The target is a diguanylate cyclase from Burkholderiaceae.

Target sequence: MIVLDVDGLKAVNDLRGHAAGDQLIRAAANMLQSTLRDGTDHVFRIGGDEFAVVIDAPTFNMERWVEDRAQSWRGEIRRIGFPEAGISWGTARFSEANGTIDGWVSLADQRMYTAKRTAAVHR

Starting nanobody, numbered sequentially rather than by an antibody scheme: QVQLVESGGGLVQAGGSLRLSCAASGFTDRPLLMAWYRQAPGKEREWVAAILVVLDVTKYADSVKGRFTISRDNAKNTVYLQMNSLKPEDTAVYYCYVFGAGRYWGQGTQVTVSA

Predicted structure:
Amino acid sequence: MIVLDVDGLKAVNDLRGHAAGDQLIRAAANMLQSTLRDGTDHVFRIGGDEFAVVIDAPTFNMERWVEDRAQSWRGEIRRIGFPEAGISWGTARFSEANGTIDGWVSLADQRMYTAKRTAAVHR
Amino acid sequence: QVQLVESGGGLVQAGGSLRLSCAASGFTDRPLLMAWYRQAPGKEREWVAAILVVLDVTKYADSVKGRFTISRDNAKNTVYLQMNSLKPEDTAVYYCYVFGAGRYWGQGTQVTVSA
Repeated sequence: MIVLDVDGLKAVNDLRGHAAGDQLIRAAANMLQSTLRDGTDHVFRIGGDEFAVVIDAPTFNMERWVEDRAQSWRGEIRRIGFPEAGISWGTARFSEANGTIDGWVSLADQRMYTAKRTAAVHR
Repeated sequence: QVQLVESGGGLVQAGGSLRLSCAASGFTDRPLLMAWYRQAPGKEREWVAAILVVLDVTKYADSVKGRFTISRDNAKNTVYLQMNSLKPEDTAVYYCYVFGAGRYWGQGTQVTVSA
């Protein structure tokens, strides 16, 4: 499971209006879904600026998979007119979650939030 | 032991409605995700709708958006697909899918939409 946050959505909404923020979110959703065209992988919008990606492919490394794509995703968001936006994410496998679905979701979310805060501190 | 029992398929005229049900039993925890897939003769299986159960969030394939609604009964471990404004191209075997600690598929229910 991967949890992602679109950084800078509030700024886009505040400066350019909610229609622009909606365009950013739709563009992010489309980019994520186009990466996952395998039929059993799903992108969900779980909040105003958050997505959950459920990957049914236990044989590959989800963190490496995201890392390989994150620069491309950030670049595409900027290229389509949102230079202030970025992405932050966290990943979790079910095996790390002590056998609970709620723990699995919480672990991915916590890792995303930690990564977001660590990036902000180092800047 | 996990079991998925699908029901509600049948024959309906274009523009009509059907409601599919999938009763899930044998889970020790609530599933992460429940979904509907469909497969027409000679075509690959395609995703239709999904619900992320733990967060109660839904999504739909573009071809069914605005016509189909996925829902869940919290008191029963059952997921529904309400299909409105049905078209002949919606004709397929519809499969329930559950994802959590494992992957589980139903046996399918036939939906036939006549012109």

All structures and effects on binding described here are computed predictions, and only experiments could confirm them.

## Variant 1: position 50

The first substitution is alanine 50 to valine, in the binder's CDR2, where the alanine's methyl group rests against Phe44 on a strand of the target. The variant ranks lower than the starting design, which remains the template, the best design so far and the basis for the next variant. No reliable binding geometry emerges for it. Valine's extra bulk may be hard to accommodate beside the aromatic ring, at least with the neighbouring residues as they stand.

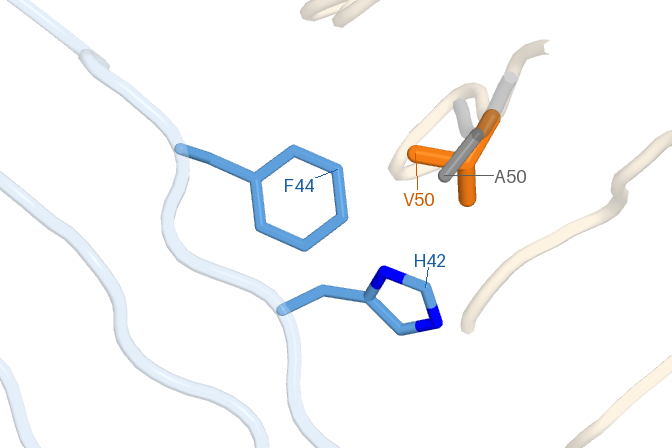
Alanine 50 to valine beside target His42 and Phe44, with the old side chain in gray, the new one in orange and the target's residues in blue. In every panel, a dashed line is a polar contact in that particular model; only those that persist from model to model count as bonds in the text.

## Variant 2: position 32

Leucine 32 to valine alters CDR1. The leucine lies against a hydrophobic patch formed by the target's Val54, Ile101 and Trp104, where a strand meets a helix. This variant scores below the template and is set aside. Its placement on the target is uncertain, but a plausible reading is that valine, though equally nonpolar, is too short to span the patch.

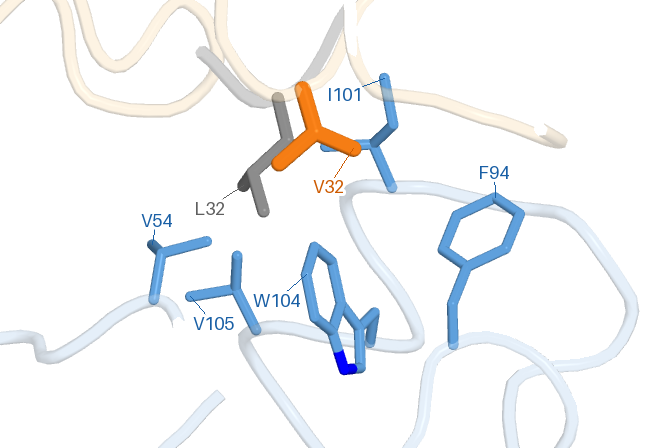
Leucine 32 to valine, with target Val54, Phe94, Ile101, Trp104 and Val105.

## Variant 3: positions 32 and 59

Leucine 32 to glutamate is combined with lysine 59 to glycine. While the binder's Leu32 occupies the hydrophobic patch, its Lys59, in CDR2, hydrogen-bonds to target Gln33 and the backbone of Val43, and lies along Val43 and Phe44.

The pair ranks lower, so neither substitution is kept. The model gives no dependable complex. Glutamate would bring a charge into nonpolar surroundings, and glycine would forfeit all the lysine's side-chain interactions; either or both could be responsible.

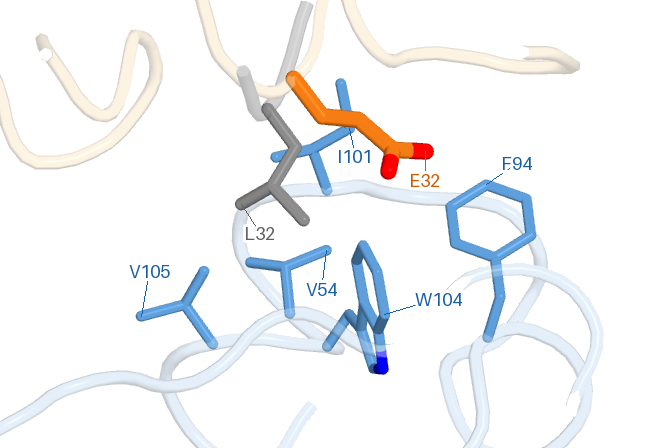
Leucine 32 to glutamate, with target Val54, Phe94, Ile101, Trp104 and Val105.

## Variant 4: position 103

In CDR3, arginine 103 to isoleucine replaces a residue that leans on Asp56, in a loop of the target, and forms a salt bridge with it. The ranking is essentially unchanged, and the template is retained.

Isoleucine still touches Asp56 but cannot pair with its charge. Elsewhere, target Ile101 gains a packing contact with binder Asp29 and loses one with binder Val54. The salt bridge appears dispensable, perhaps because an ion pair near solvent barely repays the cost of displacing water.

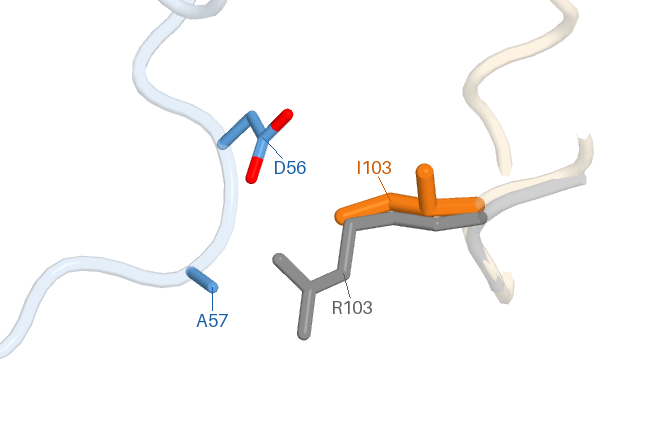
Arginine 103 to isoleucine, with target Asp56 and Ala57.

## Variant 5: position 52

Leucine 52 to methionine concerns another CDR2 residue in contact with target Phe44. The result is a lower rank, and the leucine stays. The variant cannot be placed on the target with confidence. Since methionine is hydrophobic and similar in volume, shape may be what matters, with the compact, branched leucine fitting the ring better than a flexible chain does.

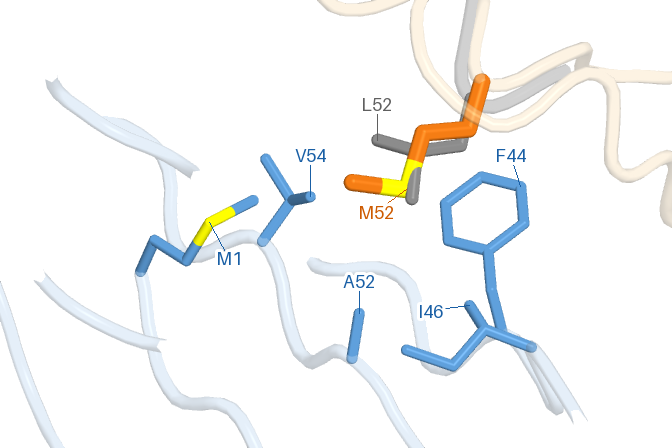
Leucine 52 to methionine, with target Met1, Phe44, Ile46, Ala52 and Val54.

## Variant 6: positions 99 and 103

Two CDR3 substitutions come together, phenylalanine 99 to methionine and arginine 103 to glycine. The phenylalanine contacts target Val54, Asp56 and Trp104, and the arginine makes the salt bridge to Asp56. This variant scores above the template and takes its place.

The binder's Met99 lies against target Val54, Ile55 and Asp56, while the backbones of its Gly103 and Gly100 both hydrogen-bond to Asp56. Binder Leu32 now reaches target Met1, and binder Tyr97 reaches Thr40. In exchange, the binder loses the hydrogen bond from Asp29 to the target's Ile101 backbone, and the contacts of Val57 with Ile46 and Ala101 with Phe94. Removing two bulky side chains may let CDR3 settle around the aspartate, although the gain cannot be assigned to either substitution alone.

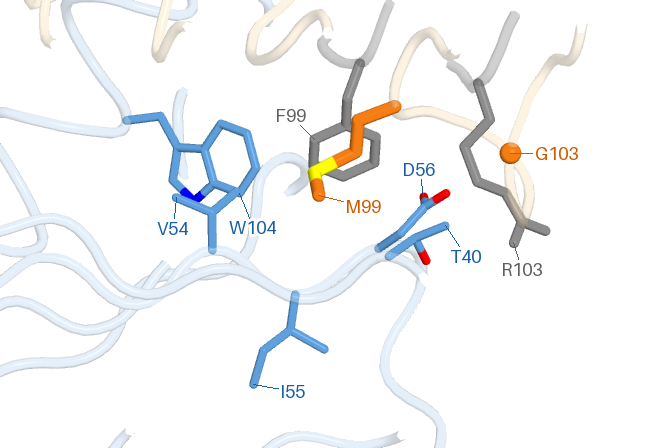
Phenylalanine 99 to methionine and arginine 103 to glycine, with target Thr40, Val54, Ile55, Asp56 and Trp104.

## Variant 7: position 99

Methionine 99 to tyrosine puts an aromatic ring at the site that now touches target Val54, Ile55 and Asp56. The variant ranks far lower, and methionine is retained. No credible bound arrangement is found. Phenylalanine is accommodated here in the starting design, so a ring is not excluded in itself; the added hydroxyl, or a rigid side chain within the altered loop, may be the difficulty.

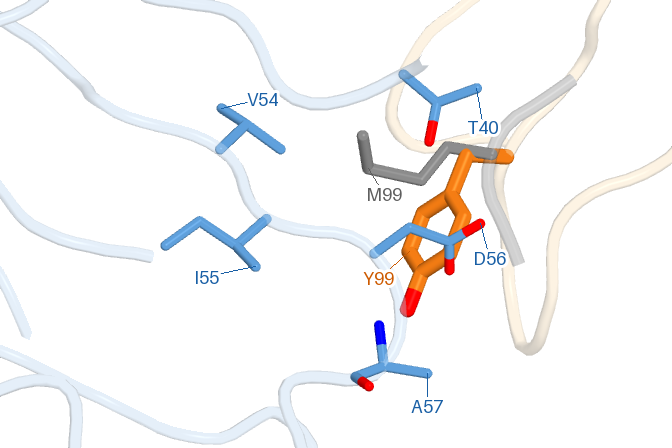
Methionine 99 to tyrosine, with the variant laid onto the earlier design's pose near target Thr40, Val54, Ile55, Asp56 and Ala57.

## Variant 8: position 58

Threonine 58 to tryptophan enlarges a CDR2 residue that only grazes target Phe44. The two designs rank about level, and threonine remains. Despite its size, the tryptophan makes equally marginal contact with Phe44, which suggests that this side chain points away from the interface.

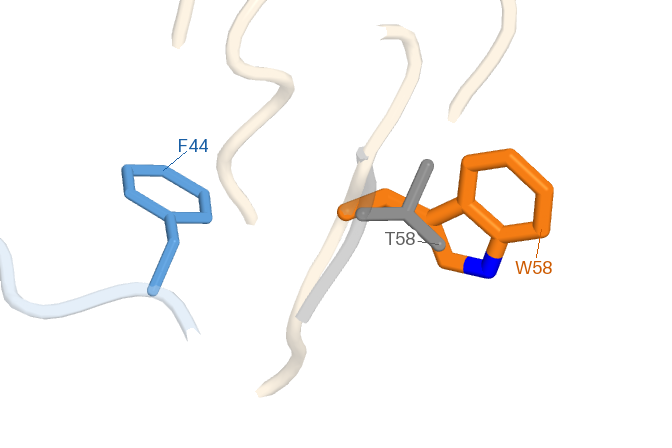
Threonine 58 to tryptophan, with target Phe44.

## Variant 9: position 59

Lysine 59 to arginine preserves a positive charge. In the current template, the lysine hydrogen-bonds to target His42 and the backbone of Val43 and runs alongside Phe44. The variant scores far below the template and is discarded.

Its binding mode is unresolved, but charge alone is evidently insufficient. Lysine's slender chain and compact amino group probably meet the target's strand in a way that the broad, flat guanidinium group cannot reproduce.

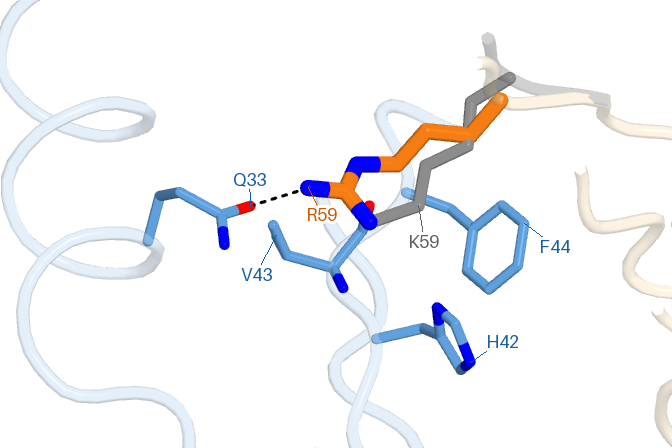
Lysine 59 to arginine, with target Gln33, His42, Val43 and Phe44.

## Variant 10: position 100

Glycine 100 to alanine adds a methyl group in CDR3, at a residue whose backbone hydrogen-bonds to target Asp56. This design ranks higher and becomes the template.

The alanine only brushes target Ile101 and Trp104, and the backbone bonds to Asp56 from binder positions 100 and 103 both disappear. So do the contacts of binder Leu32 with Met1 and Met99 with Ile55. However, binder Asp29 recovers its hydrogen bond to the target's Ile101 backbone, Val57 returns to Ile46, and Ala101 to Phe94. Because alanine allows fewer backbone conformations than glycine, the benefit may come from the shape of the loop and the seating of the whole binder.

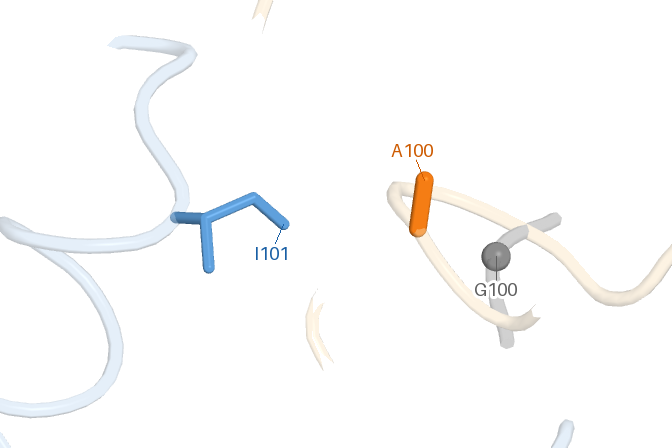
Glycine 100 to alanine near target Ile101, with the old binder laid onto the new pose.

## Variant 11: position 102

Glycine 102 to isoleucine introduces a branched side chain at a CDR3 position that has only slight contact with target Asp56. The variant scores above the template, and the substitution is carried forward.

Isoleucine is itself just as peripheral to Asp56. The gains lie nearby, where binder Met99 now meets target Trp104 and the backbone of binder Gly103 again hydrogen-bonds to Asp56. The effect is probably indirect, with a more constrained loop presenting these neighbours more favourably.

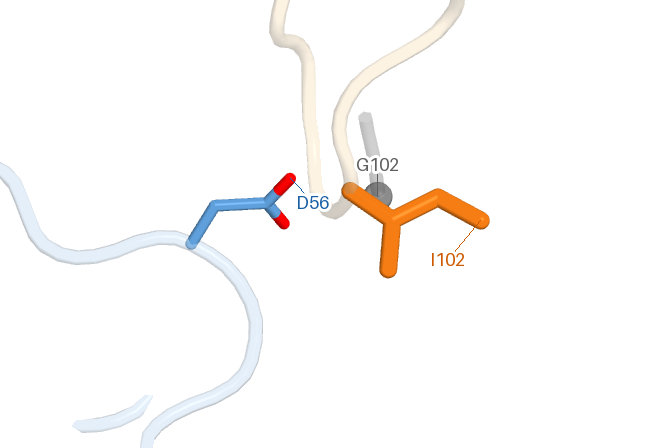
Glycine 102 to isoleucine, with target Asp56.

## Variant 12: position 59

Lysine 59 to leucine exchanges a charged side chain for a purely nonpolar one. The lysine here lies against target His42 and Phe44 and hydrogen-bonds to His42 and the Val43 backbone. A far lower rank follows, leaving the template as it is.

The prediction offers no trustworthy complex. Leucine could supply hydrophobic contact but no side-chain hydrogen bonds. Taken with the arginine result, this suggests that the site depends on both lysine's shape and its polar tip.

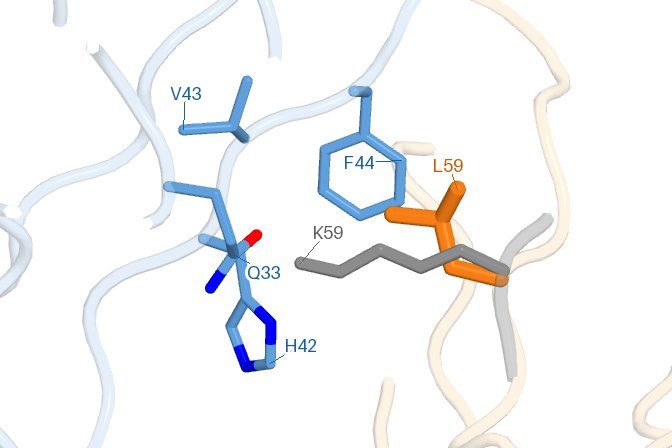
Lysine 59 to leucine, with the variant laid onto the earlier design's pose near target Gln33, His42, Val43 and Phe44.

## Variant 13: position 51

Isoleucine 51 to valine shortens a CDR2 residue at the fringe of target Phe44. The variant is on a par with the template, which keeps its isoleucine. Valine has similarly faint contact with the ring. This position probably faces the nanobody's own core, where a conservative trim has little effect on the interface.

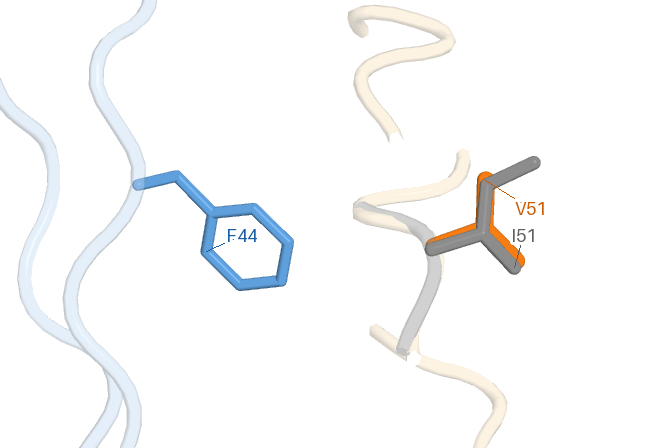
Isoleucine 51 to valine, with target Phe44.

## Variant 14: position 52

Leucine 52 to phenylalanine places an aromatic residue where the leucine rests on target Phe44. It ranks far lower and is not adopted. Without a well-defined complex the cause remains an inference, but the larger, rigid ring may not fit the available space. As with methionine, hydrophobicity does not seem to compensate for a change of shape.

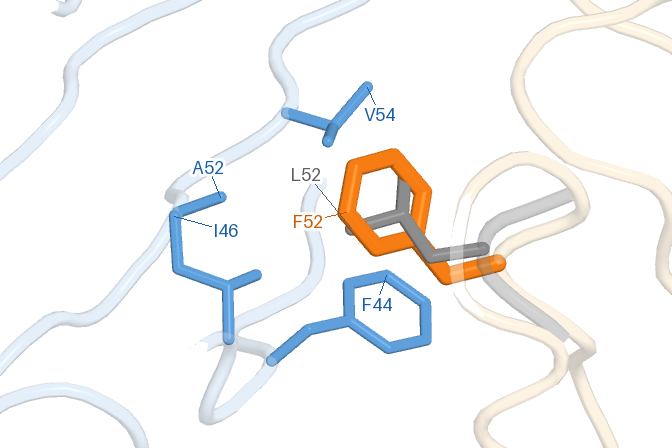
Leucine 52 to phenylalanine, with target Phe44, Ile46, Ala52 and Val54.

## Variant 15: positions 59 and 97

Lysine 59 to serine accompanies tyrosine 97 to lysine. The binder's Lys59 engages target His42, Val43 and Phe44, while its Tyr97, in CDR3, contacts Thr40 and hydrogen-bonds to Asp56. Together the substitutions score below the template, and both are dropped.

Serine keeps a contact with Phe44 but neither hydrogen bond. The new Lys97 forms a salt bridge with Asp56 and a hydrogen bond to the Thr40 backbone. Binder Tyr37 and Trp105 lose their contacts with Thr40, although Tyr37 gains packing against His42. The loss of Lys59 is a plausible cause, given the other results at that position, but the effect of Lys97 is not separable.

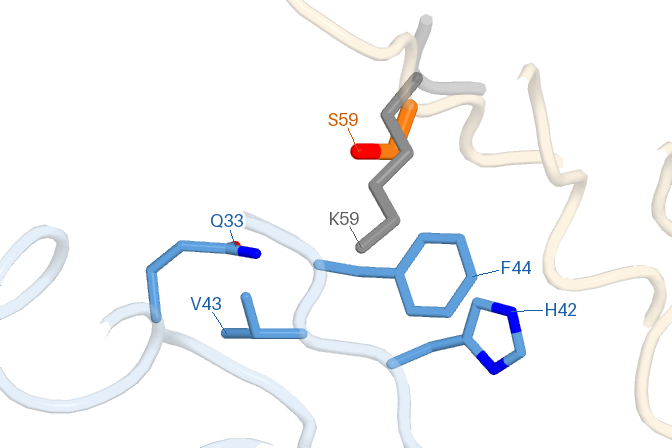
Lysine 59 to serine, with target Gln33, His42, Val43 and Phe44.

## Variant 16: position 50

Alanine 50 to methionine lengthens the small side chain that sits against target Phe44. The variant falls far lower in the ranking, so alanine stays.

Methionine reaches both His42 and Phe44, but binder Leu33 loses contact with His42, and binder Tyr37 with Thr40. The long side chain seems to intrude on space that its neighbours already use, gaining contact at their expense.

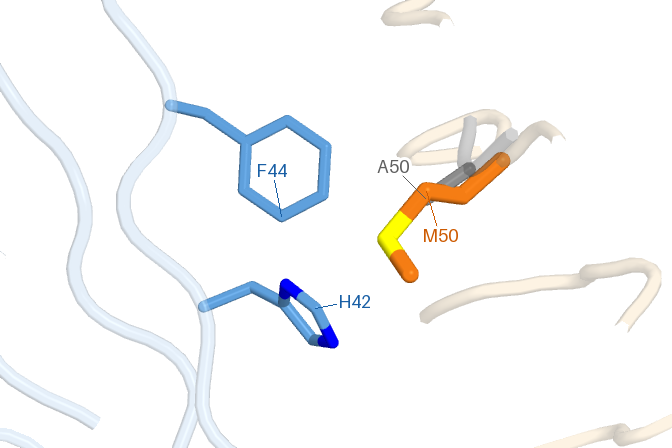
Alanine 50 to methionine, with target His42 and Phe44.

## Variant 17: positions 50 and 57

Alanine 50 to valine is paired with valine 57 to isoleucine, both in CDR2. The alanine touches target Phe44, and the valine at 57 touches Phe44 and Ile46. The ranking hardly moves, and the template stands.

Binder Val50 contacts His42 and Phe44, again at the cost of the contact between binder Leu33 and His42, while binder Ile57 touches Ile46 but not Phe44. Valine at position 50 is thus tolerated here, although it ranks lower in the starting design. Either the change at 57 or the remodelled CDR3 could explain the difference.

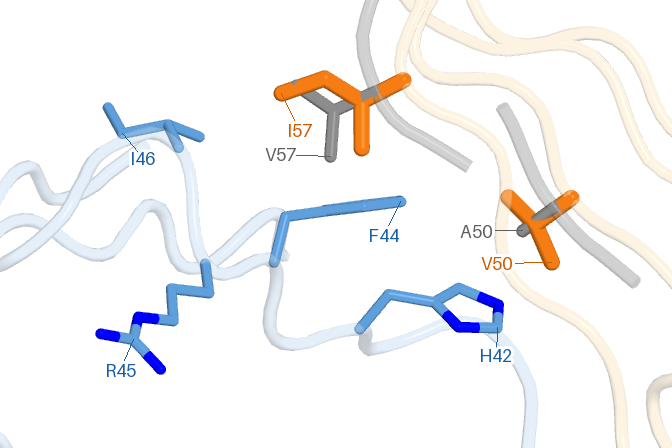
Valine 57 to isoleucine and alanine 50 to valine, with target His42, Phe44, Arg45 and Ile46.

## The resulting design

The best design is variant 11, which ranks far higher than the starting nanobody and has a confidently predicted interface. It carries phenylalanine 99 to methionine, glycine 100 to alanine, glycine 102 to isoleucine and arginine 103 to glycine, all in CDR3.

Final sequence: QVQLVESGGGLVQAGGSLRLSCAASGFTDRPLLMAWYRQAPGKEREWVAAILVVLDVTKYADSVKGRFTISRDNAKNTVYLQMNSLKPEDTAVYYCYVMAAIGYWGQGTQVTVSA

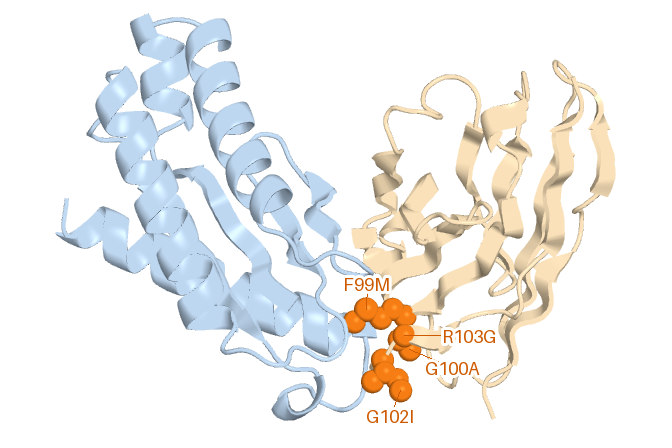
The whole final complex, with the target in pale blue, the binder in pale orange and the side chains that differ from the start as orange spheres.

## What the target asks of a binder

The predictions favor a close-fitting, largely hydrophobic surface over the target's His42, Phe44 and Ile46, supplied by binder Leu33, Trp47, Ala50, Leu52, Leu55 and Val57. Position 50 is best kept small, and position 52 prefers leucine to methionine or phenylalanine. Binder Lys59 secures this region through hydrogen bonds to His42 and the Val43 backbone, and every variant that replaces it ranks lower. Binder Tyr37 adds hydrogen bonds to His42 and the Gly39 backbone.

At the patch formed by target Val54, Ile101 and Trp104, the modelled preference is for leucine at binder position 32, with Met99 covering Val54 and Trp104. Binder Asp29 and Arg30 border it with a hydrogen bond to the Ile101 backbone and a salt bridge to Asp102, though neither is tested by substitution. Target Asp56 is well served by hydrogen bonds from binder Tyr97 and the Gly103 backbone, without a salt bridge, and alanine at 100 and isoleucine at 102 are favored over glycine, probably for shaping the loop.

The substitutions tried at binder positions 51 and 58 bring no predicted gain. The changes to avoid are a shorter residue at 32, a long one at 50, tyrosine at 99, and seemingly conservative replacements of Leu52 or Lys59, where exact shape appears to matter as much as chemical class.